# Side-chain edits in a minibinder against a bacterial gamma-glutamylcyclotransferase

The target was a bacterial gamma-glutamylcyclotransferase. Its binding site included a helical stretch bearing D13, Q14, K16, I17 and R18, another bearing N73, E76 and Y77, and a third running from S117 to Q124. Loop residues Y6, R44 and R45 and strand residues A49 and Y84 also contributed.

Target sequence: MYYFAYGSNMNLDQMKIRCPDSIFIRRVFLTGYRFVYDGKSYSRRGGVANIVKSAEDIVWGGLFEITESCLKNLDEYEGYPSFYNRKEFQVQDDERNFFNAIAYYRTGKVPSEPSSSYRQEVIQGARDCGLPEEYIKENL

Starting binder sequence: MEELLKLLSPEDRRILEEMRRAMERYYETGNAEEKSRAMRLMLELVDRNSGNAEAQELLRRAFFELEKKYGLSGI

Modelled complex:
């Protein structure tokens, strides 16, 4: 099954630790959504990565192939279903190939600044996955 | 944790403690090099115990609890 990471799980070492069976495939993007930091997390000391509907925007991230065992591990890390929800989203690569991938999201949150260390975790993961630098500068 | 320590060699226990200290320093300072060090040490522990399914599961549980304690849990 496919998993779309747009937060700290874009860090390839972190993803390998959380999901030993995972395989990074390529960078992909989700249309009709925008990256935000919102809500509040005690463990992250601030706002955390989320995606919200936004018709003219896109969210870049990493596409991973994962197992059901891996999904159970991710559910624990994300606090599913209480803290994050998940569903399938359609993402695409640079060559217009489309993938149905699971991603975590939250609704009804107010924008909130991340801690500087959490922001840097997300930025480093984005670089690991080879996300466009302009996207990183403008959105993360 | 007690069950994991019984399965680990003395060298693995030293690696685990070094990893825990790196996570603690990352938590205290936000220094990205400390996070990178902790991740590499975690991967090293996984590699060193690749033939032992019980150790692998206990390591995964320990990593989850330590990440939660040191502010690395979640998205």
């Amino acid at each position: 099954m496919y998993y779309f990471a747009y937060g700290s799980n874009m860090n390839l070492d972190q993803m390998k630790i959380r999901c030993p069976d995972s395989i990074f495939i390529r960078r992909v993007f989700l249309t009709g959504y925008r990256f935000v930091y919102d809500g509040k997390s005690y463990s992250r000391r601030g706002g955390v990565a989320n995606i919200v509907k936004s018709a003219e925007d896109i969210v870049w991230g990493g596409l991973f192939e994962i197992t059901e065992s891996c999904l159970k591990n991710l559910d624990e890390y994300e606090g599913y279903p209480s803290f994050y929800n998940r569903k399938e989203f359609q993402v695409q690569d640079d060559e217009r190939n489309f993938f149905n991938a699971i991603a975590y999201y939250r609704t009804g949150k107010v924008p909130s600044e991340p801690s500087s260390s959490y922001r840097q975790e997300v930025i480093q993961g984005a670089r690991d996955c080879g996300l466009p630098e302009e996207y990183i500068k403008e959105n993360l | 944790m007690e069950e994991l320590l019984k399965l680990l060699s003395p060298e693995d226990r030293r690696i685990l403690e070094e990893m825990r200290r790196a996570m603690e320093r990352y938590y205290e300072t936000g220094n990205a090099e400390e996070k990178s060090r902790a991740m590499r040490l975690m991967l090293e522990l996984v590699d060193r115990n690749s033939g032992n399914a019980e150790a692998q599961e206990l390591l995964r549980r320990a990593f989850f609890e330590l990440e939660k304690k040191y502010g690395l849990s979640g998205i």

The 75-residue binder met this site with its second, third and fourth helices and a C-terminal loop. All structures and outcomes described here are computational predictions, and none was checked by experiment. Each mutant was built on and compared with the parent sequence, meaning the best design at that point. Edits always refer to binder residues.

## F64K

Relative to the parent sequence, F64K lowered predicted affinity. In helix 4, F64 had rested against target E76 and Y77. Lysine kept these contacts and added a salt bridge to E76, but binder R60 left target N73 and E76 for I17 and P20. The new charge pair apparently did not compensate for the lost ring and the displaced arginine.

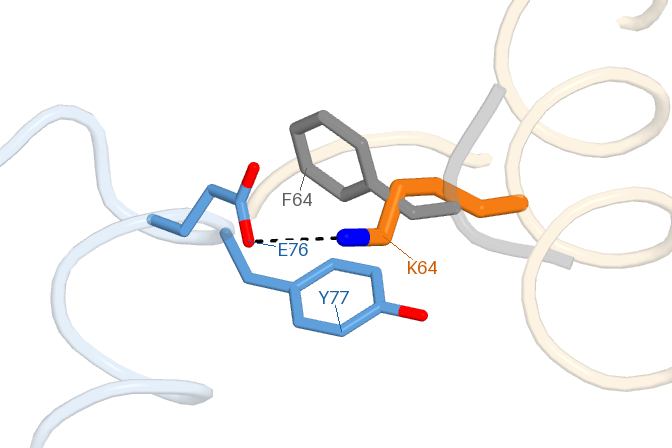
F64K beside target E76 and Y77, with the old side chain in gray, the new one in orange and target residues in blue. Throughout, dashed lines are the polar contacts of just the one model drawn; the text goes by what most predictions agree on, which may be fewer bonds.

## E67Y

Benchmarked against the parent sequence, E67Y ranked far lower for predicted binding. The helix 4 glutamate had formed a salt bridge with target R18 and a hydrogen bond with Y77. The mutant could not be placed reliably, so its contacts are unknown. Removing the charge that complemented R18, or adding a bulky ring, may have been responsible.

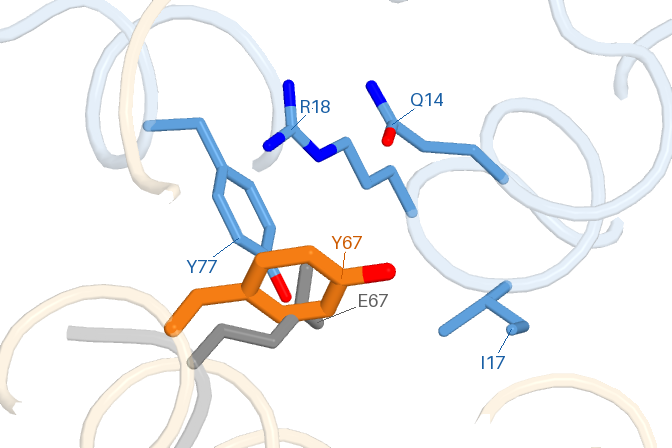
E67Y with target Q14, I17, R18 and Y77.

## L72E

In the model, L72E left the binder about as good at binding as before. This loop leucine had hydrogen-bonded to target R18 and R44 through its backbone. Glutamate instead formed a salt bridge with R44 but lay near the like charge of target E121, and the effects may have cancelled. The edit was not retained.

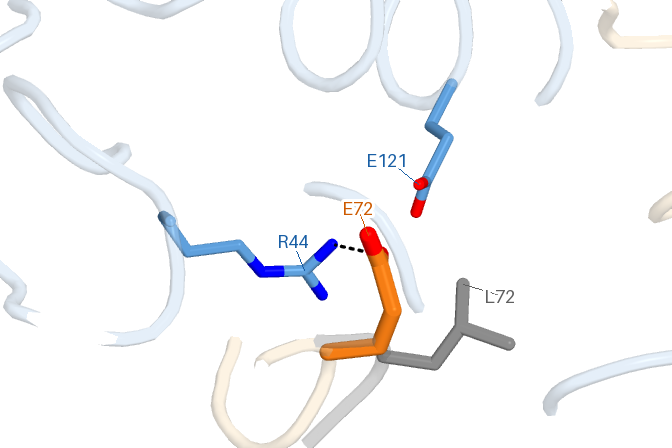
L72E with target R44 and E121.

## Q56R and K68R

Computationally, the mutant carrying Q56R and K68R bound more favorably than the parent sequence. Neither helix 4 arginine engaged the target consistently, and K68 had only grazed target S43. Elsewhere, binder R61 gained a salt bridge to target E76, and R60 hydrogen-bonded to target Y77 as binder E67 lost contact with it. Any benefit was probably indirect and could not be assigned to either edit. Both were carried forward.

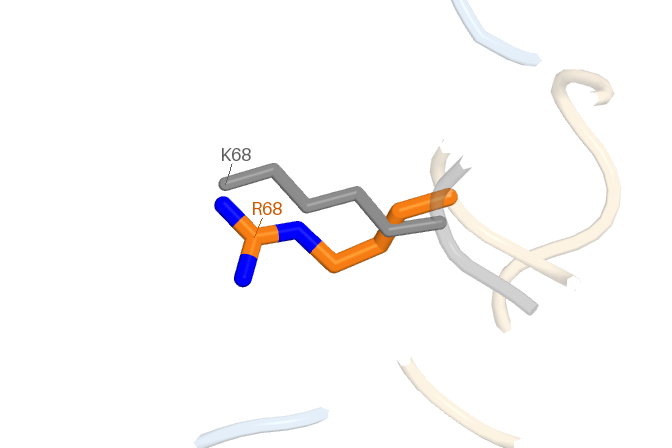
K68R, with no target residue near enough to be drawn.

## R60F

With R60F, the binder was predicted to hold the target more loosely. From helix 4, R60 had contacted target N73 and hydrogen-bonded to Y77. Phenylalanine lay against target I17 and P20 instead, while binder E67 recovered its bond to Y77. This suggested that a long polar side chain suited the position better than a nonpolar ring.

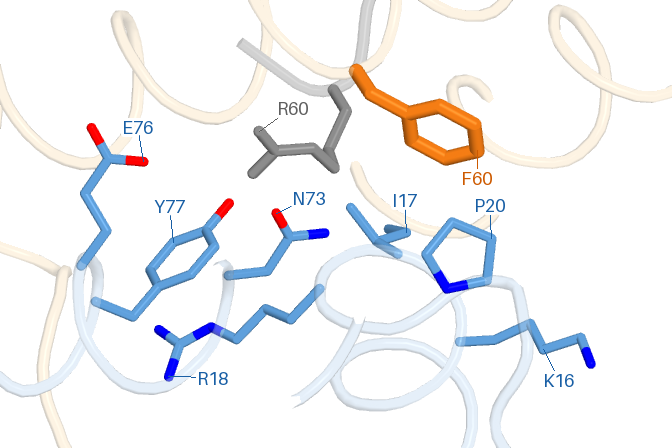
R60F among target I17, P20, N73, E76 and Y77.

## G74L

G74L sharply lowered predicted affinity relative to the parent sequence. The loop glycine had sat close to target S8, R18, R44, Y77 and E78, touching them only lightly. No dependable model of the mutant complex emerged. Leucine may have been too large for this space, or unable to adopt a backbone conformation open to glycine.

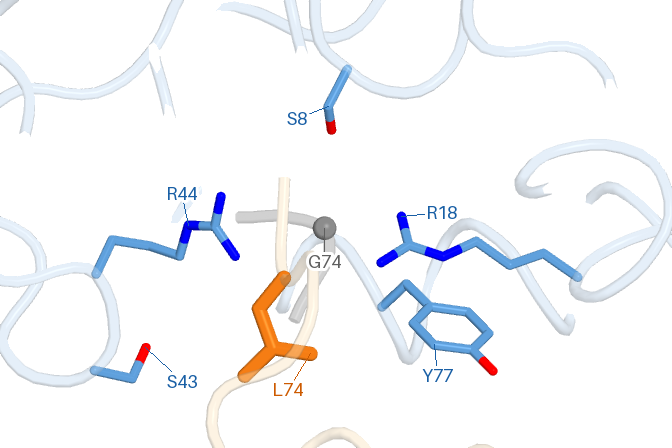
G74L with target S8, R18, S43, R44 and Y77.

## M42A and S73P

Against the parent sequence, the mutant combining M42A and S73P ranked far lower for modelled binding. In helix 3, alanine still touched target I17, though with less side chain to offer than methionine. In the loop, proline kept the serine's backbone hydrogen bond to target R44, packed against that residue and added a backbone bond to R18. Binder Y26, K35 and R60 lost hydrogen bonds to target E121, Q14 and Y77, respectively. Thinner packing or a stiffened loop could each have contributed.

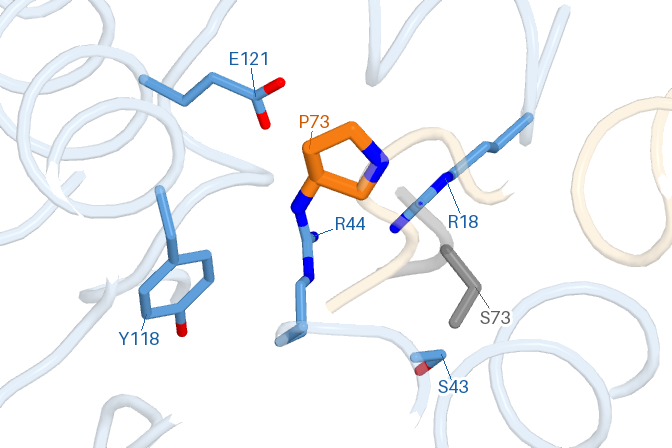
S73P with target R18, S43, R44, Y118 and E121.

## Y26A and F64K

Together, Y26A and F64K appeared in the model to leave the binder worse at binding. Y26, in helix 2, had packed against and hydrogen-bonded to target S117 and E121, whereas alanine made no lasting contact. K64 again paired with target E76, while binder R60 and R61 lost contacts. Because F64K had already been unfavorable in an earlier background, the cost of removing the tyrosine remained uncertain.

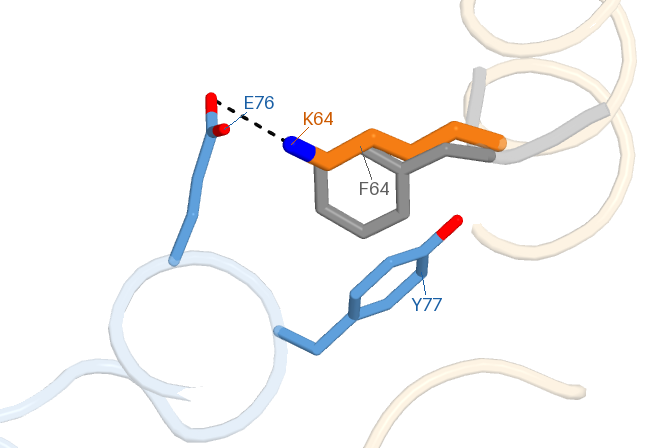
F64K, from the double mutant, with target E76 and Y77.

## L43R

Computationally, the L43R mutant bound far less favorably than the parent sequence. The helix 3 leucine had nestled against target D13, K16 and I17, and with arginine the binding arrangement could not be predicted with confidence. Although arginine might in principle pair with D13, it would also bring a positive charge toward K16 and replace a compact nonpolar partner for I17.

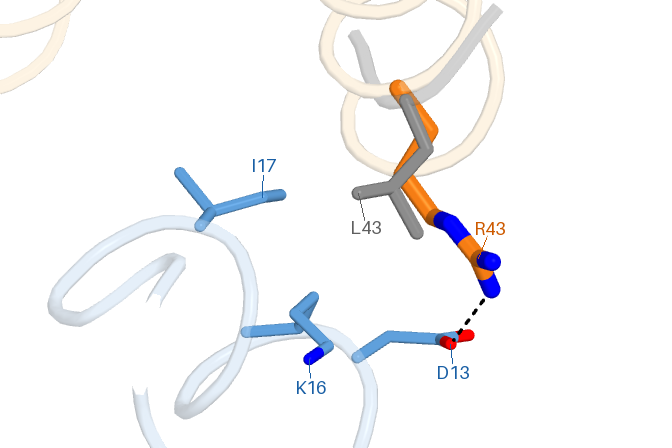
L43R with target D13, K16 and I17.

## F63W

With F63W, the binder was predicted to hold the target more tightly. Both the old and new helix 4 rings packed against target I17, and the only change elsewhere was the loss of the hydrogen bond from binder R60 to target Y77. The larger indole may have covered the isoleucine more fully, although no new contact demonstrated this. F63W joined the parent sequence.

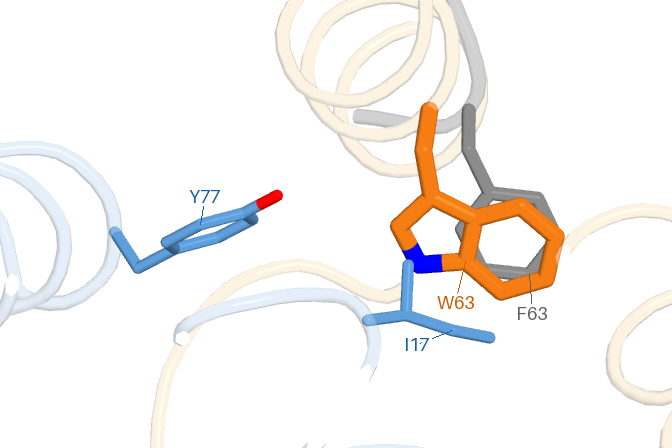
F63W with target I17 and Y77.

## A32I

Relative to the parent sequence, A32I raised predicted affinity. The helix 3 alanine had made no persistent contact, but isoleucine reached target E121. A glutamate has nonpolar carbons beneath its charged tip, and packing against these plausibly extended the interface. The gain came despite the loss of a salt bridge between binder R60 and target E76, and the edit was carried forward.

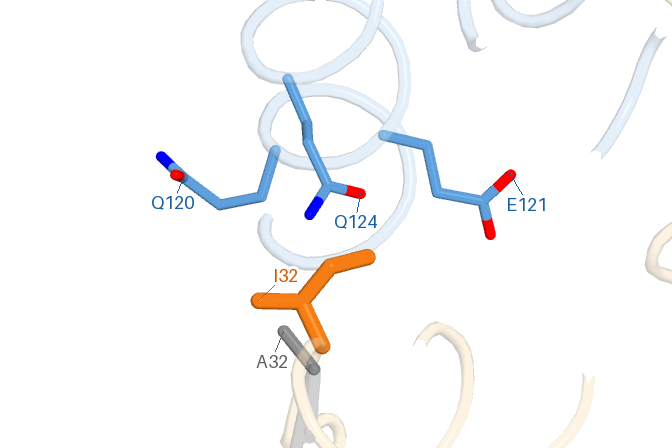
A32I with target Q120, E121 and Q124.

## K35R and F64K

Benchmarked against the parent sequence, the mutant with K35R and F64K ranked lower for predicted binding. In helix 3, arginine preserved the lysine's hydrogen bond to target Q14 and salt bridge to E121, while its like-charged target neighbor changed from R44 to R18. K64 once more paired with target E76, and binder R61 lost its own bridge there. The result resembled those of the earlier F64K mutants, though it did not itself separate the edits.

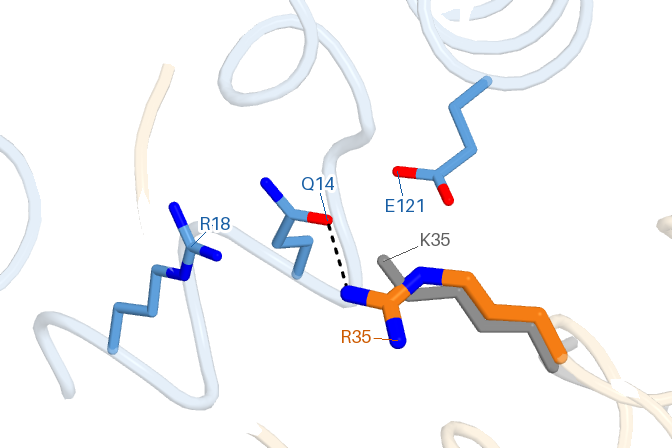
K35R with target Q14, R18 and E121.

## L5M

In the model, L5M made the binder neither better nor worse at binding. Neither side chain at this helix 1 position had a stable contact with the target, consistent with a conservative change away from the interface. Binder I32 additionally touched target Q120, with no evident benefit. Leucine was kept.

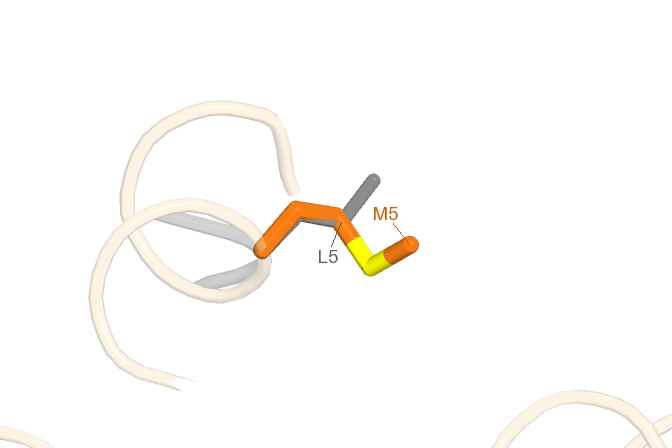
L5M, with no target residue within drawing distance.

## L43Y and S73W

Computationally, the mutant carrying L43Y and S73W bound far less favorably than the parent sequence. Tyrosine hydrogen-bonded to target D13 and still touched K16, but lacked the leucine's contact with I17. Tryptophan packed against target Y77, which serine had only brushed, and binder M39 lost contact with target N11. Poorer coverage of I17 would fit the L43R result, but crowding in the loop was also possible.

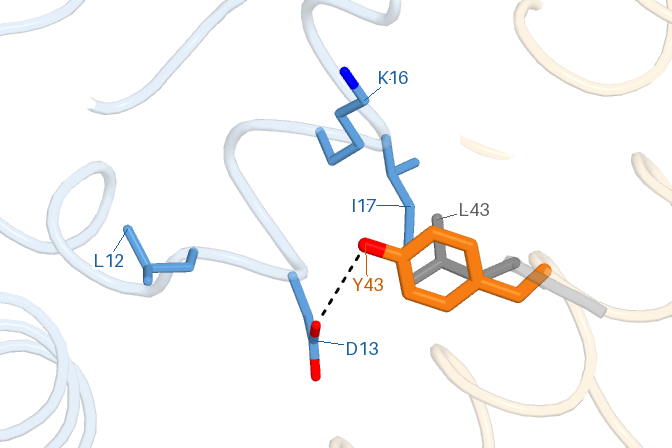
L43Y with target L12, D13, K16 and I17.

## F64V

F64V was predicted to loosen binding. Valine maintained contact with target Y77 but no longer reached E76, and binder R61 also lost its salt bridge to E76. Nonpolar character alone therefore seemed insufficient, with the short, branched side chain unable to span the surface that phenylalanine had covered.

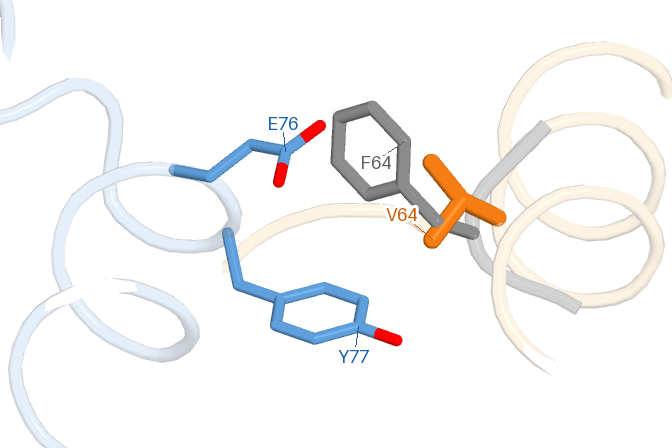
F64V with target E76 and Y77.

## F64H

Relative to the parent sequence, F64H lowered computed affinity. Histidine touched target E76 and Y77 just as phenylalanine had, but the bridge from binder R61 to E76 was again lost. Taken with lysine and valine, this smaller, more polar ring suggested that the position favored both the breadth and the hydrophobicity of phenylalanine.

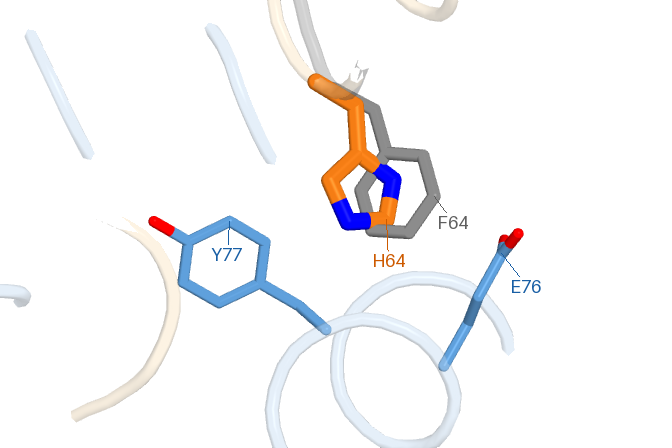
F64H with target E76 and Y77.

## S73D

Benchmarked against the parent sequence, S73D ranked about equally for predicted binding. Like serine, aspartate only skimmed target R18, R44 and Y77, adding a faint contact with S43. It formed no salt bridge despite the nearby arginines, which may explain why the added charge brought no advantage. Serine was kept.

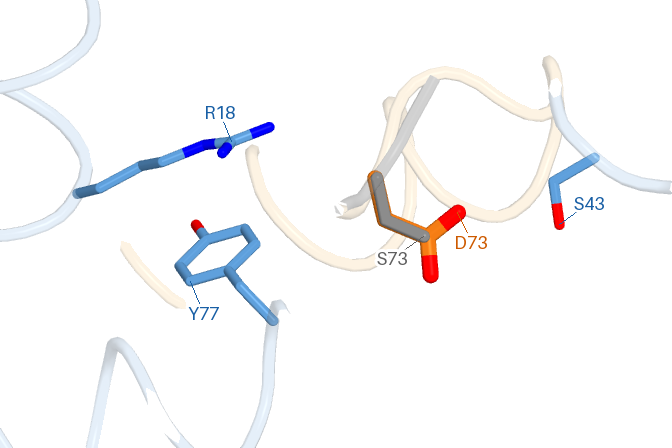
S73D with target R18, S43 and Y77.

## L72F

In the model, L72F left binding essentially unchanged. Phenylalanine preserved the backbone hydrogen bonds to target R18 and R44 and added no packing. Together with L72E, this implied that side-chain identity mattered little at this loop position. The edit was not adopted.

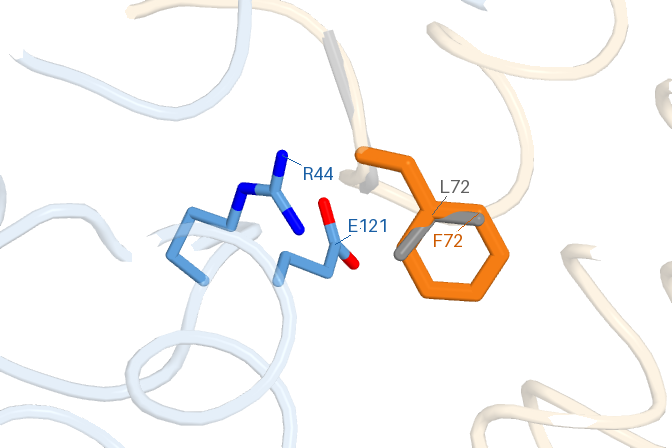
L72F with target R44 and E121.

## K35R

Computationally, the mutant carrying K35R alone bound comparably to the parent sequence and did not replace it. Arginine maintained the interactions with target Q14 and E121, again lying near R18 rather than R44. Either long, positive side chain appeared adequate, which pointed to F64K as the source of the loss when the two edits were combined.

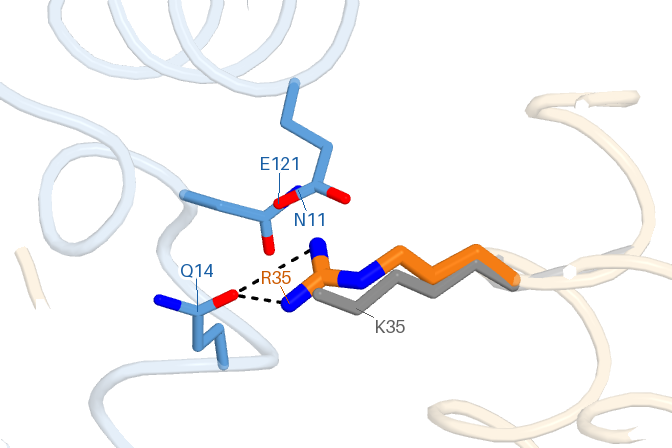
K35R with target N11, Q14 and E121.

## The resulting design

The best design carried A32I, Q56R, F63W and K68R. It ranked far above the starting binder for predicted binding, and its interface was modelled with confidence.

Final binder sequence: MEELLKLLSPEDRRILEEMRRAMERYYETGNIEEKSRAMRLMLELVDRNSGNAEARELLRRAWFELERKYGLSGI

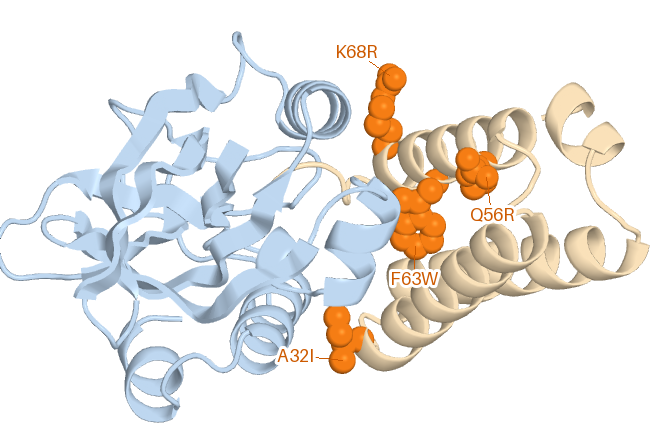
The whole final complex, with the target in pale blue, the binder in pale orange and side chains that differ from the start as orange spheres.

## What the predictions favor against this target

The predictions favored nonpolar coverage of target I17 by binder M39, M42, L43 and W63, with tryptophan preferred over phenylalanine at 63. Across target E76 and Y77, they favored phenylalanine at binder position 64 over charged, shorter or more polar replacements. Near target E121, isoleucine was preferred over alanine at binder position 32, and either lysine or arginine served at 35. Binder Y26 also contacted E121, although it was never edited alone.

Among polar contacts, the models favored keeping binder E67 opposite target R18 and binder R60 near target N73, with R61 pairing with target E76. The arginines at binder positions 56 and 68 were favorable as a pair, without direct contacts to explain why.

The binder's C-terminal loop engaged largely through its backbone, ending with the unedited I75 against target Y6, A49 and Y84. Position 72 tolerated glutamate or phenylalanine and 73 tolerated aspartate, whereas glycine was strongly preferred over leucine at 74.

The predictions argued against arginine at binder position 43, tyrosine at 67 and bulk at 74, and against the combinations M42A with S73P and L43Y with S73W. They also cautioned against trading nonpolar packing for a new salt bridge or hydrogen bond, since such bonds appeared in several mutants that ranked lower.